The target is a proteinase inhibitor from Acorus calamus: MVDCGGKLEWPELVGVKVDVATLIIERENPHVKAAWIPCGRFRFPECCCNRVYLEFSADSTVCKIPRVG

The starting binder is an antibody Fv: VH: QVQLVQSGAEVKKPGSSVKVSCKASGYTSSNYYIHWVRQAPGQGLEWMGVIILNIGEPDYNQRFKGRVTITADESTSTAYMELSSLRSEDTAVYYCAREDVLLSKMPYWGQGTLVTVSS VL: DIVMTQTPLSLSVTPGQPASISCRSSRSLLNSDGVTYLHWYLQKPGQSPQLLIYKVSNRDIGVPDRFSGSGSGTDFTLKISRVEAEDVGVYYCSQIIEYPVTFGQGTKLEIK

Backbone model:
Amino acid sequence: MVDCGGKLEWPELVGVKVDVATLIIERENPHVKAAWIPCGRFRFPECCCNRVYLEFSADSTVCKIPRVG
Amino acid sequence: QVQLVQSGAEVKKPGSSVKVSCKASGYTSSNYYIHWVRQAPGQGLEWMGVIILNIGEPDYNQRFKGRVTITADESTSTAYMELSSLRSEDTAVYYCAREDVLLSKMPYWGQGTLVTVSS
Amino acid sequence: DIVMTQTPLSLSVTPGQPASISCRSSRSLLNSDGVTYLHWYLQKPGQSPQLLIYKVSNRDIGVPDRFSGSGSGTDFTLKISRVEAEDVGVYYCSQIIEYPVTFGQGTKLEIK
């Protein structure tokens, strides 16, 4: 993985609604876009400094620490 | 009103390639999944792959192994599916479909694009 | 790959009578998030597939309440309480718990 700039993880967002978490992430690192995926579903391989997966539970809250990649 | 509009029907020779477009209208967000599904005449549905529009990272059904390329242009809300090395068995209607990932349902389907492969 | 098996593959029904279609998956469709990722589609003649039921039992917007879905794990059922002429077409079950997304073979419903 290449070394990415800016804030790279958001442990404080676990349990936050995914739409709110998206706004926070994209404000705090304007170089990234959030991609939503249900927890436990197959996800694309880690690749990129412009992507943060937001894994979410059935109640639409973030279930794992969001990280750039 | 959500709409997926696909490019028109194509007639191709074996060994050539086809590229089908799928434009989403009525949307302002690009954080969604576009799936490609085909249906040979009189047959069932066969999933080809998926792309997350705002990221551009695809995943493919291994049955198509290197013959399918799925790409996206977020700025125009358009996804593309290219199938290379066409065979007569590839004659089918090709659909794009959008997944609402929050609800894990796929309610929006394009009108389909008939691709005919004949010598 | 998760294999989806539908029975019957063909169904001929008198209008006003019930219909039932079974779908079985080769592995559980229950995900770790507590959600079961099993969907039903109808493809009317000459049309694109349309979503009927998502996540086992949820009717999509505009789907009449004569359609219902049930089941768990690997065994699922779509029921039509009173078949109407507009219900003619091919019904598919599908899973989206993992890639590749897979579909049943389809069940063709005809009016007798």

The site centres on target residues 33 to 45, a strand running into a loop, with R51 and F56 nearby. Binder residues carry HC (heavy chain) or LC (light chain) and are numbered sequentially along each chain; residues without a prefix are the target's. Every structure and outcome here comes from computation, and none has been measured.

## Round 1: HC 33, LC 31

Q: HC Y33 hydrogen-bonds to the W36 backbone, while LC N31 bonds to the C39 backbone and touches G40. What do HC Y33E and LC N31Q do?

A: Predicted binding is far weaker. No reliable pose emerges, so contacts cannot explain the drop.

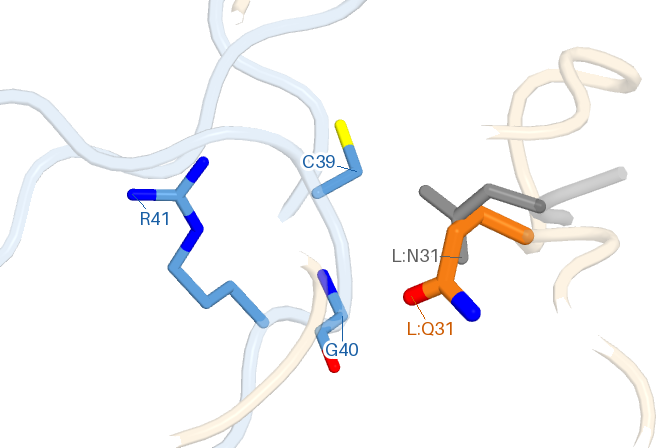
LC N31Q near C39, G40 and R41, with the old side chain gray, the new one orange and target residues blue. Here and below, any dashes link polar atoms that lie close in one sampled model; the text follows the consensus of the predictions, so the two can differ.

## Round 2: HC 33, 59 and 99

Q: HC Y33 bonds to W36, HC D59 rests against F44, and HC E99 forms a salt bridge with R41. How do HC Y33R, HC D59I and HC E99Q fare?

A: Computed binding goes down. Arginine keeps the backbone bond and isoleucine adds F42, but neutral glutamine loses R41, a plausible cost.

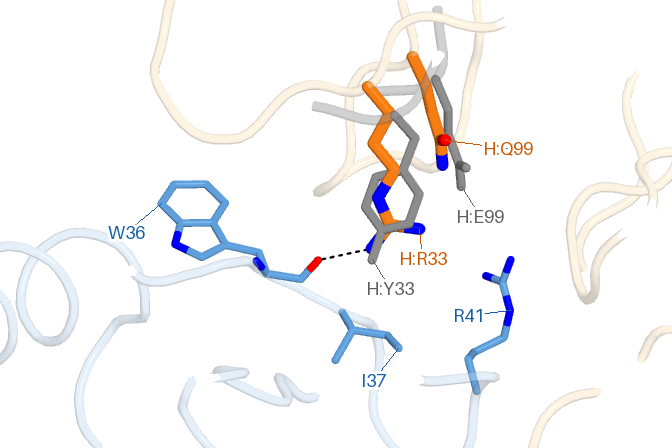
HC Y33R and HC E99Q with W36, I37 and R41.

## Round 3: HC 33 and LC 31 again

Q: What if HC Y33W and LC N31S replace the side chains bonding to the W36 and C39 backbones?

A: The design is predicted to bind worse. Tryptophan lies against I37 and serine only grazes the loop. Both hydrogen bonds disappear, which probably explains the loss.

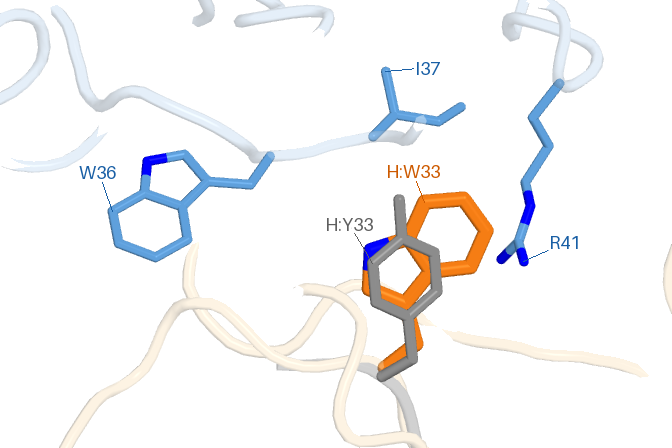
HC Y33W beside W36, I37 and R41.

## Round 4: HC 33, LC 32 and 96

Q: HC Y33 bonds to W36, LC S32 skims C39 and G40, and LC I96 brushes R41. What follows from HC Y33L, LC S32A and LC I96T?

A: A predicted loss. LC T96 gains a bond from its backbone to R41, but neither leucine nor alanine holds a contact. Leucine has no hydrogen-bonding group to offer W36, a likely factor.

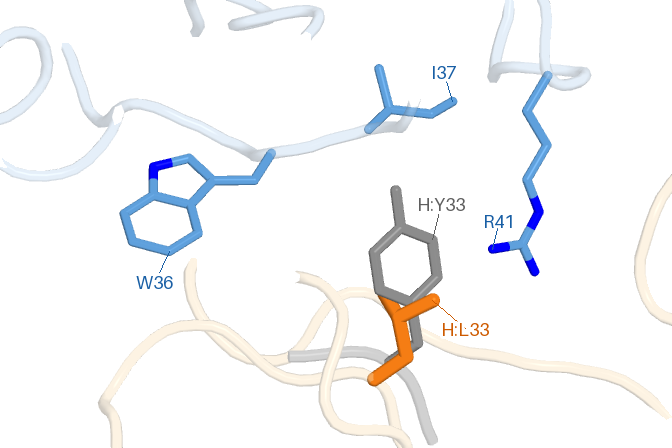
HC Y33L with W36, I37 and R41.

## Round 5: HC 33, 59 and 102

Q: HC Y33 bonds to W36, HC D59 meets F44, and HC L102 lies against W36 and F56. What about HC Y33L, HC D59E and HC L102F?

A: Predicted binding is weaker. Phenylalanine additionally reaches V18 and glutamate keeps F44, but this apparently cannot offset the missing W36 bond.

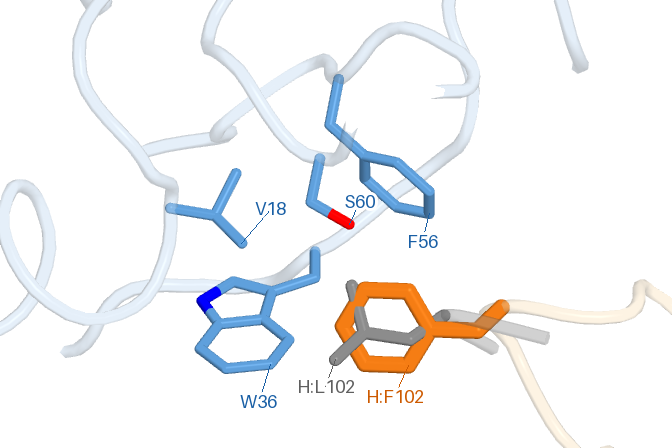
HC L102F among V18, W36, F56 and S60.

## Round 6: HC 31 and 57, LC 96

Q: HC N31 bonds to the A34 and W36 backbones, HC E57 touches F44, and LC I96 grazes R41. What happens with HC N31G, HC E57Q and LC I96V?

A: Computed binding holds about level. Glycine gives up both bonds, while glutamine keeps F44. A bond from the LC V96 backbone to R41 and new packing of HC S30 against W36 may compensate.

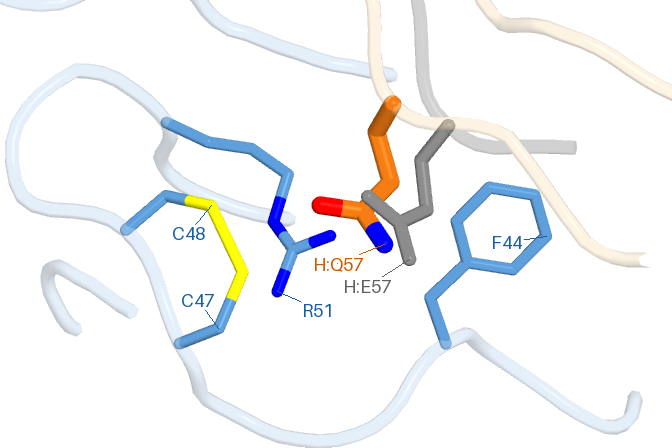
HC E57Q near F44, C47, C48 and R51.

## Round 7: HC 57 and 59

Q: HC E57 and HC D59 both lean on F44. How does the site take HC E57L and HC D59E?

A: The prediction hardly moves. Leucine shifts to R51 and glutamate stays with F44, suggesting a tolerant part of the interface.

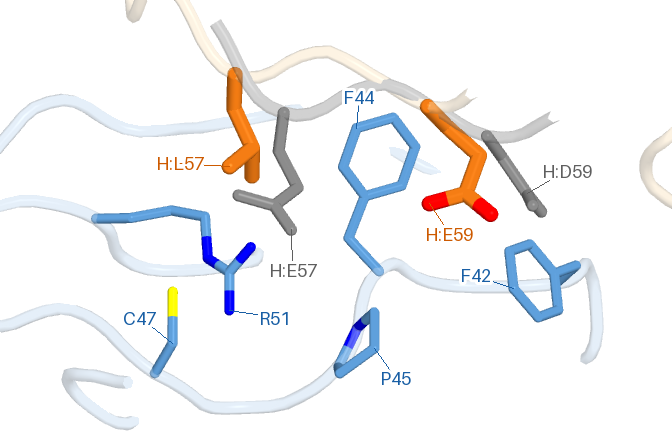
HC E57L and HC D59E with F42, F44 and R51.

## Round 8: HC 33 and 102

Q: HC Y33 bonds to W36, and HC L102 contacts W36 and F56. What do HC Y33K and HC L102W bring?

A: A large predicted loss. The complex cannot be modelled with confidence, so a misplaced charge or excess bulk is only a guess.

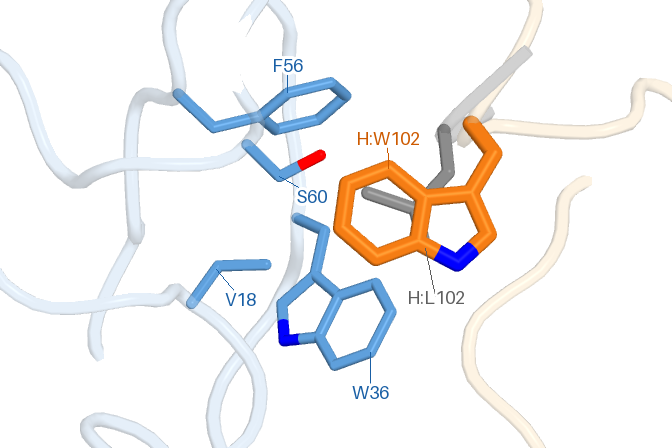
HC L102W with V18, W36, F56 and S60.

## Round 9: HC 55 and 57

Q: HC I55 sits against A35 and R51, and HC E57 against F44. What comes of the smaller replacements HC I55T and HC E57D?

A: Predicted binding is about the same. Threonine loses A35, while aspartate keeps F44 and forms a salt bridge with R51. The effects may cancel.

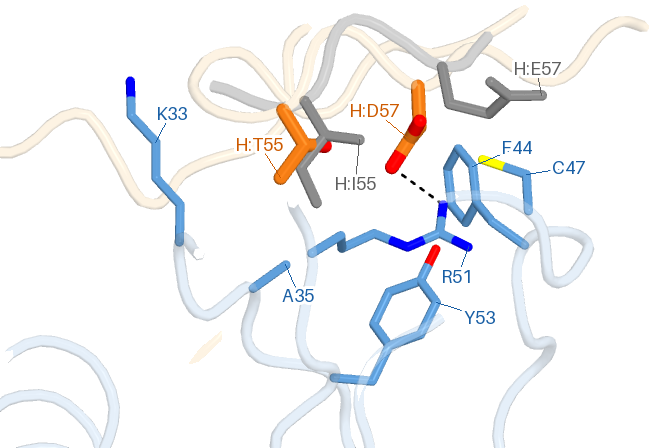
HC E57D and HC I55T near A35, F44, R51 and Y53.

## Round 10: HC 33, LC 97

Q: HC Y33 bonds to W36, and LC I97 just reaches R41 and F42. How do HC Y33L and LC I97F compare?

A: Computed binding falls. Leucine makes no lasting contact and phenylalanine remains peripheral. As in rounds 4 and 5, the lost W36 bond is the likely cause.

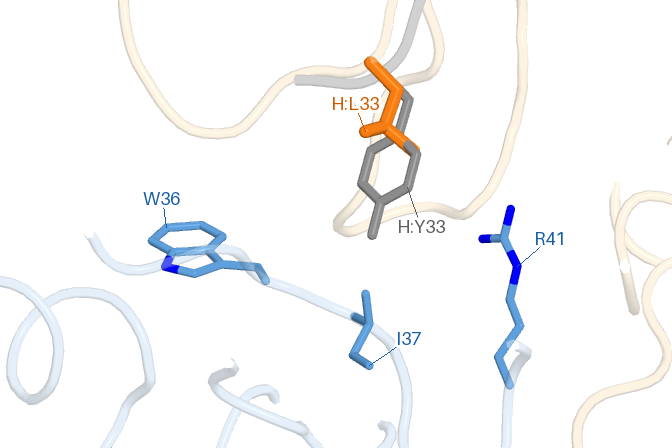
HC Y33L near W36, I37 and R41.

## Round 11: HC 31 and 57, LC 99

Q: HC N31 bonds to A34 and W36, HC E57 meets F44, and LC Y99 skims R41, F42 and F44. What about HC N31D, HC E57Q and LC Y99F?

A: There is little predicted change. Aspartate loses the backbone bonds and glutamine drifts off F44, while phenylalanine settles against it. Together with round 6, this suggests that the HC N31 bonds are dispensable.

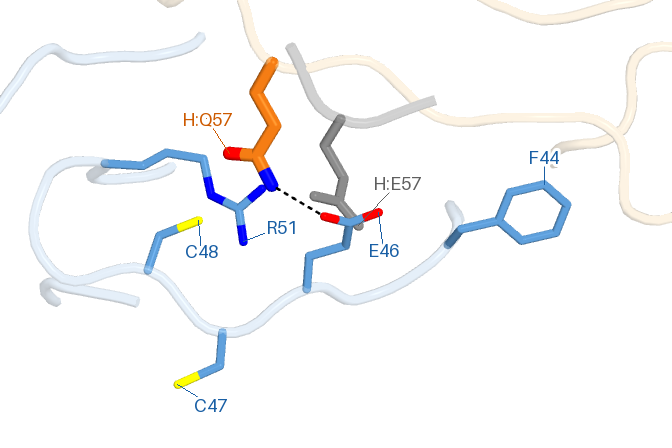
HC E57Q with F44, C48 and R51.

## Round 12: HC 101, LC 33

Q: HC V101 nestles against W36, P38 and F56, and LC D33 brushes P38, C39 and A58. What do HC V101L and LC D33S do?

A: The pair is predicted to bind worse. Leucine keeps the same partners, serine grazes C39, and LC N31 slips off G40. These shifts give no clear explanation.

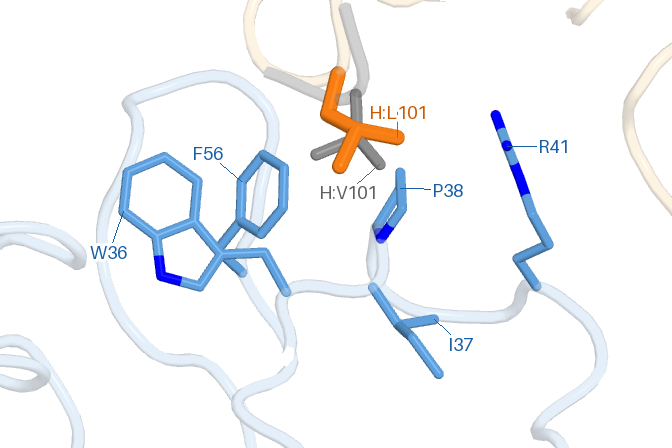
HC V101L among W36, P38 and F56.

## Round 13: HC 33 and 55, LC 99

Q: The parent sequence is still the starting one: HC Y33 bonds to W36, HC I55 touches A35 and R51, and LC Y99 skims R41, F42 and F44. What happens with HC Y33W, HC I55V and LC Y99A?

A: Predicted binding is stronger, and all three replacements enter the parent sequence. Tryptophan bonds to the W36 backbone and spreads across I37, P38, F42 and F44. Valine keeps A35 and R51, while LC A99, HC W47 and HC V50 close around F42.

The same tryptophan made no such bond in round 3, with LC Y99 present. Trimming that tyrosine may make room for tryptophan and F42 to fit together, though no variant isolates the effect.

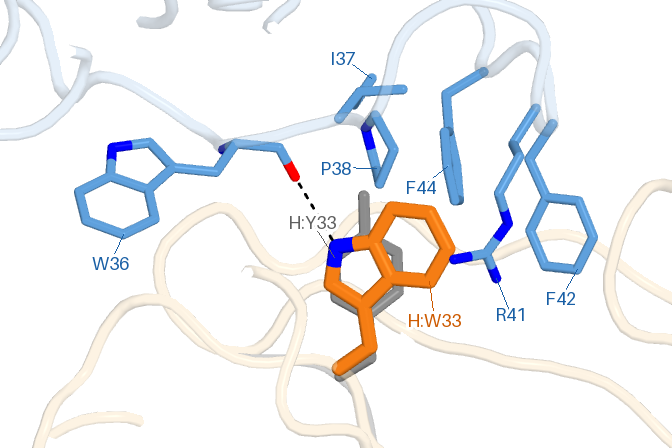
HC Y33W with W36, I37, P38, F42 and F44.

## Round 14: HC 53, LC 37

Q: HC L53 has no stable target contact, and LC Y37 lies against R41. How do HC L53F and LC Y37D fare?

A: Computed binding goes up, and both join the parent sequence. Aspartate forms a salt bridge with R41, giving that positive side chain a second acidic partner alongside HC E99. LC D33 also gains a bond to S57. The bridge is the likeliest reason, although HC F53, still out of contact, could act indirectly.

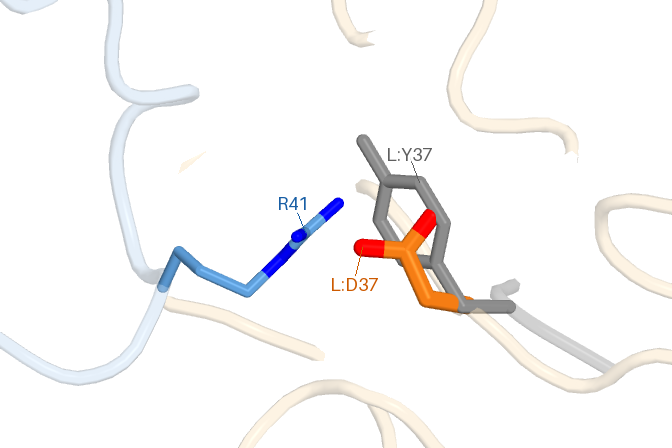
LC Y37D beside R41.

## Round 15: HC 59 and 99, LC 32

Q: HC D59 touches F44, HC E99 pairs with R41, and LC S32 grazes G40. What follows from HC D59G, HC E99D and LC S32Y?

A: Predicted binding is roughly unchanged, so the parent sequence stays. Tyrosine reaches C39 and C63, and HC D99 keeps its salt bridge. However, LC D37 loses its own and glycine nearly leaves F44, perhaps an even trade.

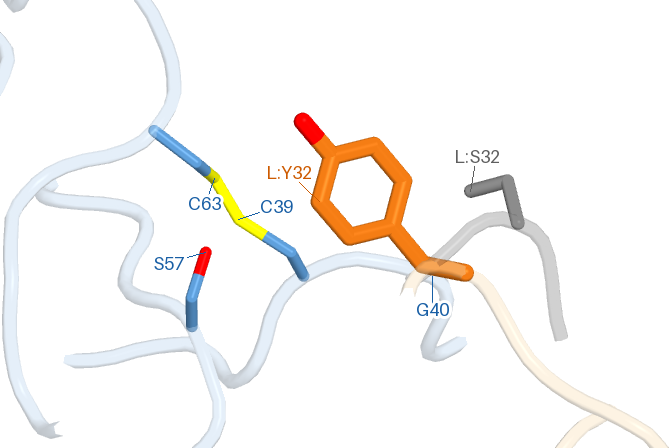
LC S32Y near C39, G40, S57 and C63.

## Round 16: HC 57, LC 37

Q: HC E57 now touches F44 and forms a salt bridge with R51, while LC D37 pairs with R41. What do HC E57D and LC D37Y do?

A: They bring a predicted loss. HC D57 keeps those contacts and adds a bond to Y53, but tyrosine can only rest against R41, and LC bonds to S57 and F42 vanish. Since HC E57D was tolerated in round 9, removing LC D37 is the likelier cause.

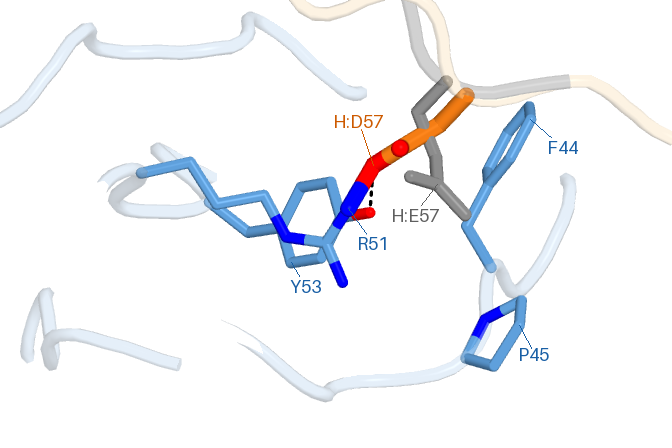
HC E57D with F44, P45, R51 and Y53.

## Round 17: LC 31, 97 and 101

Q: LC N31 bonds to C39 and touches G40, LC I97 pairs backbone to backbone with F42, and LC V101 brushes F42. What about LC N31D, LC I97V and LC V101I?

A: Computed binding drops sharply. Both hydrogen bonds go, isoleucine holds no contact, and HC packing loosens around I37, P38 and F42. Aspartate lacks asparagine's hydrogen-bond donor, which may contribute, but the three effects cannot be separated.

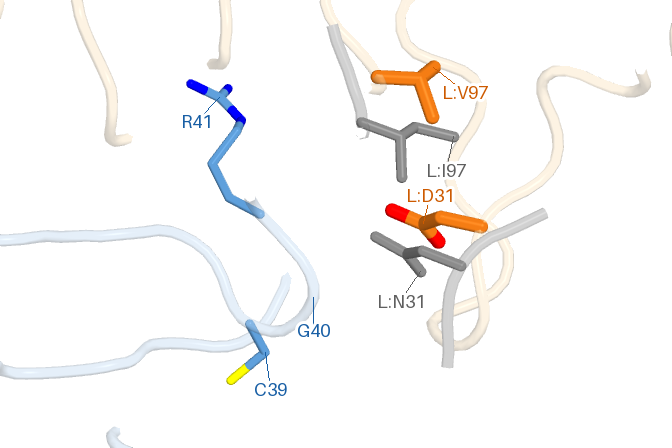
LC I97V and LC N31D near C39, G40 and R41.

## Round 18: HC 33 and LC 97 again

Q: HC W33 bonds to W36 and contacts I37, P38, R41, F42 and F44, while the LC I97 backbone bonds to F42. How do HC W33Y and LC I97T compare?

A: Predicted binding is weaker. Both hydrogen bonds survive, but tyrosine's packing extends only to F44. Losing the broad tryptophan ring is the probable cost.

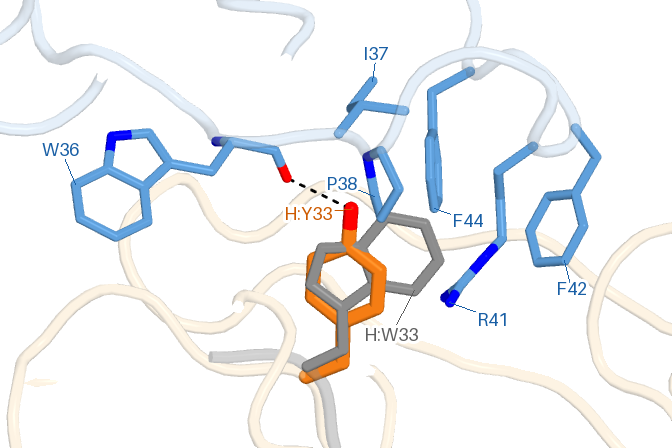
HC W33Y with W36, I37, P38, R41, F42 and F44.

## What this target wants

The best design comes from round 14 and is predicted to bind far better than the start, with a confidently modelled interface. It carries HC Y33W, HC L53F, HC I55V, LC Y37D and LC Y99A: VH: QVQLVQSGAEVKKPGSSVKVSCKASGYTSSNYWIHWVRQAPGQGLEWMGVIIFNVGEPDYNQRFKGRVTITADESTSTAYMELSSLRSEDTAVYYCAREDVLLSKMPYWGQGTLVTVSS VL: DIVMTQTPLSLSVTPGQPASISCRSSRSLLNSDGVTDLHWYLQKPGQSPQLLIYKVSNRDIGVPDRFSGSGSGTDFTLKISRVEAEDVGVYYCSQIIEAPVTFGQGTKLEIK

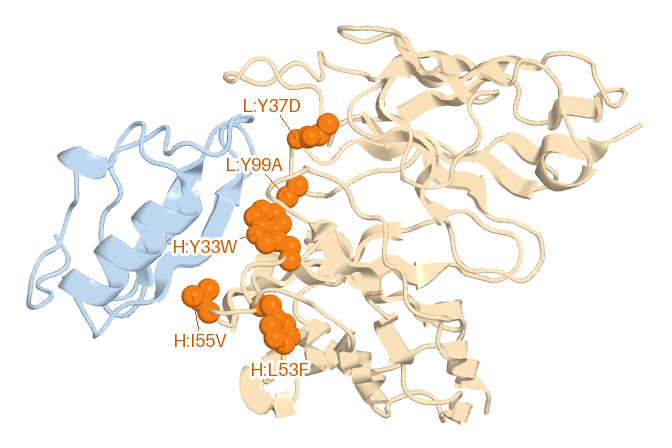
The whole final complex, with the target pale blue, the binder pale orange and side chains that differ from the start as orange spheres.

At HC 33, the predictions favor a tryptophan that both bonds to the W36 backbone and covers the neighbouring hydrophobic residues, accompanied by a small alanine at LC 99. They favor acidic side chains at HC 99 and LC 37 around R41, and asparagine at LC 31 for the C39 backbone. Modest hydrophobic residues complete the interface: HC V50 and HC I52 against F44, and HC V101 and HC L102 against W36 and F56.

HC 31, 55, 57 and 59 appear more forgiving. The predictions argue against charged residues or leucine at HC 33, replacing LC N31, neutralizing either acidic partner of R41, and enlarging HC 101 or 102. Each of these preferences is inferred from replacements made in combination.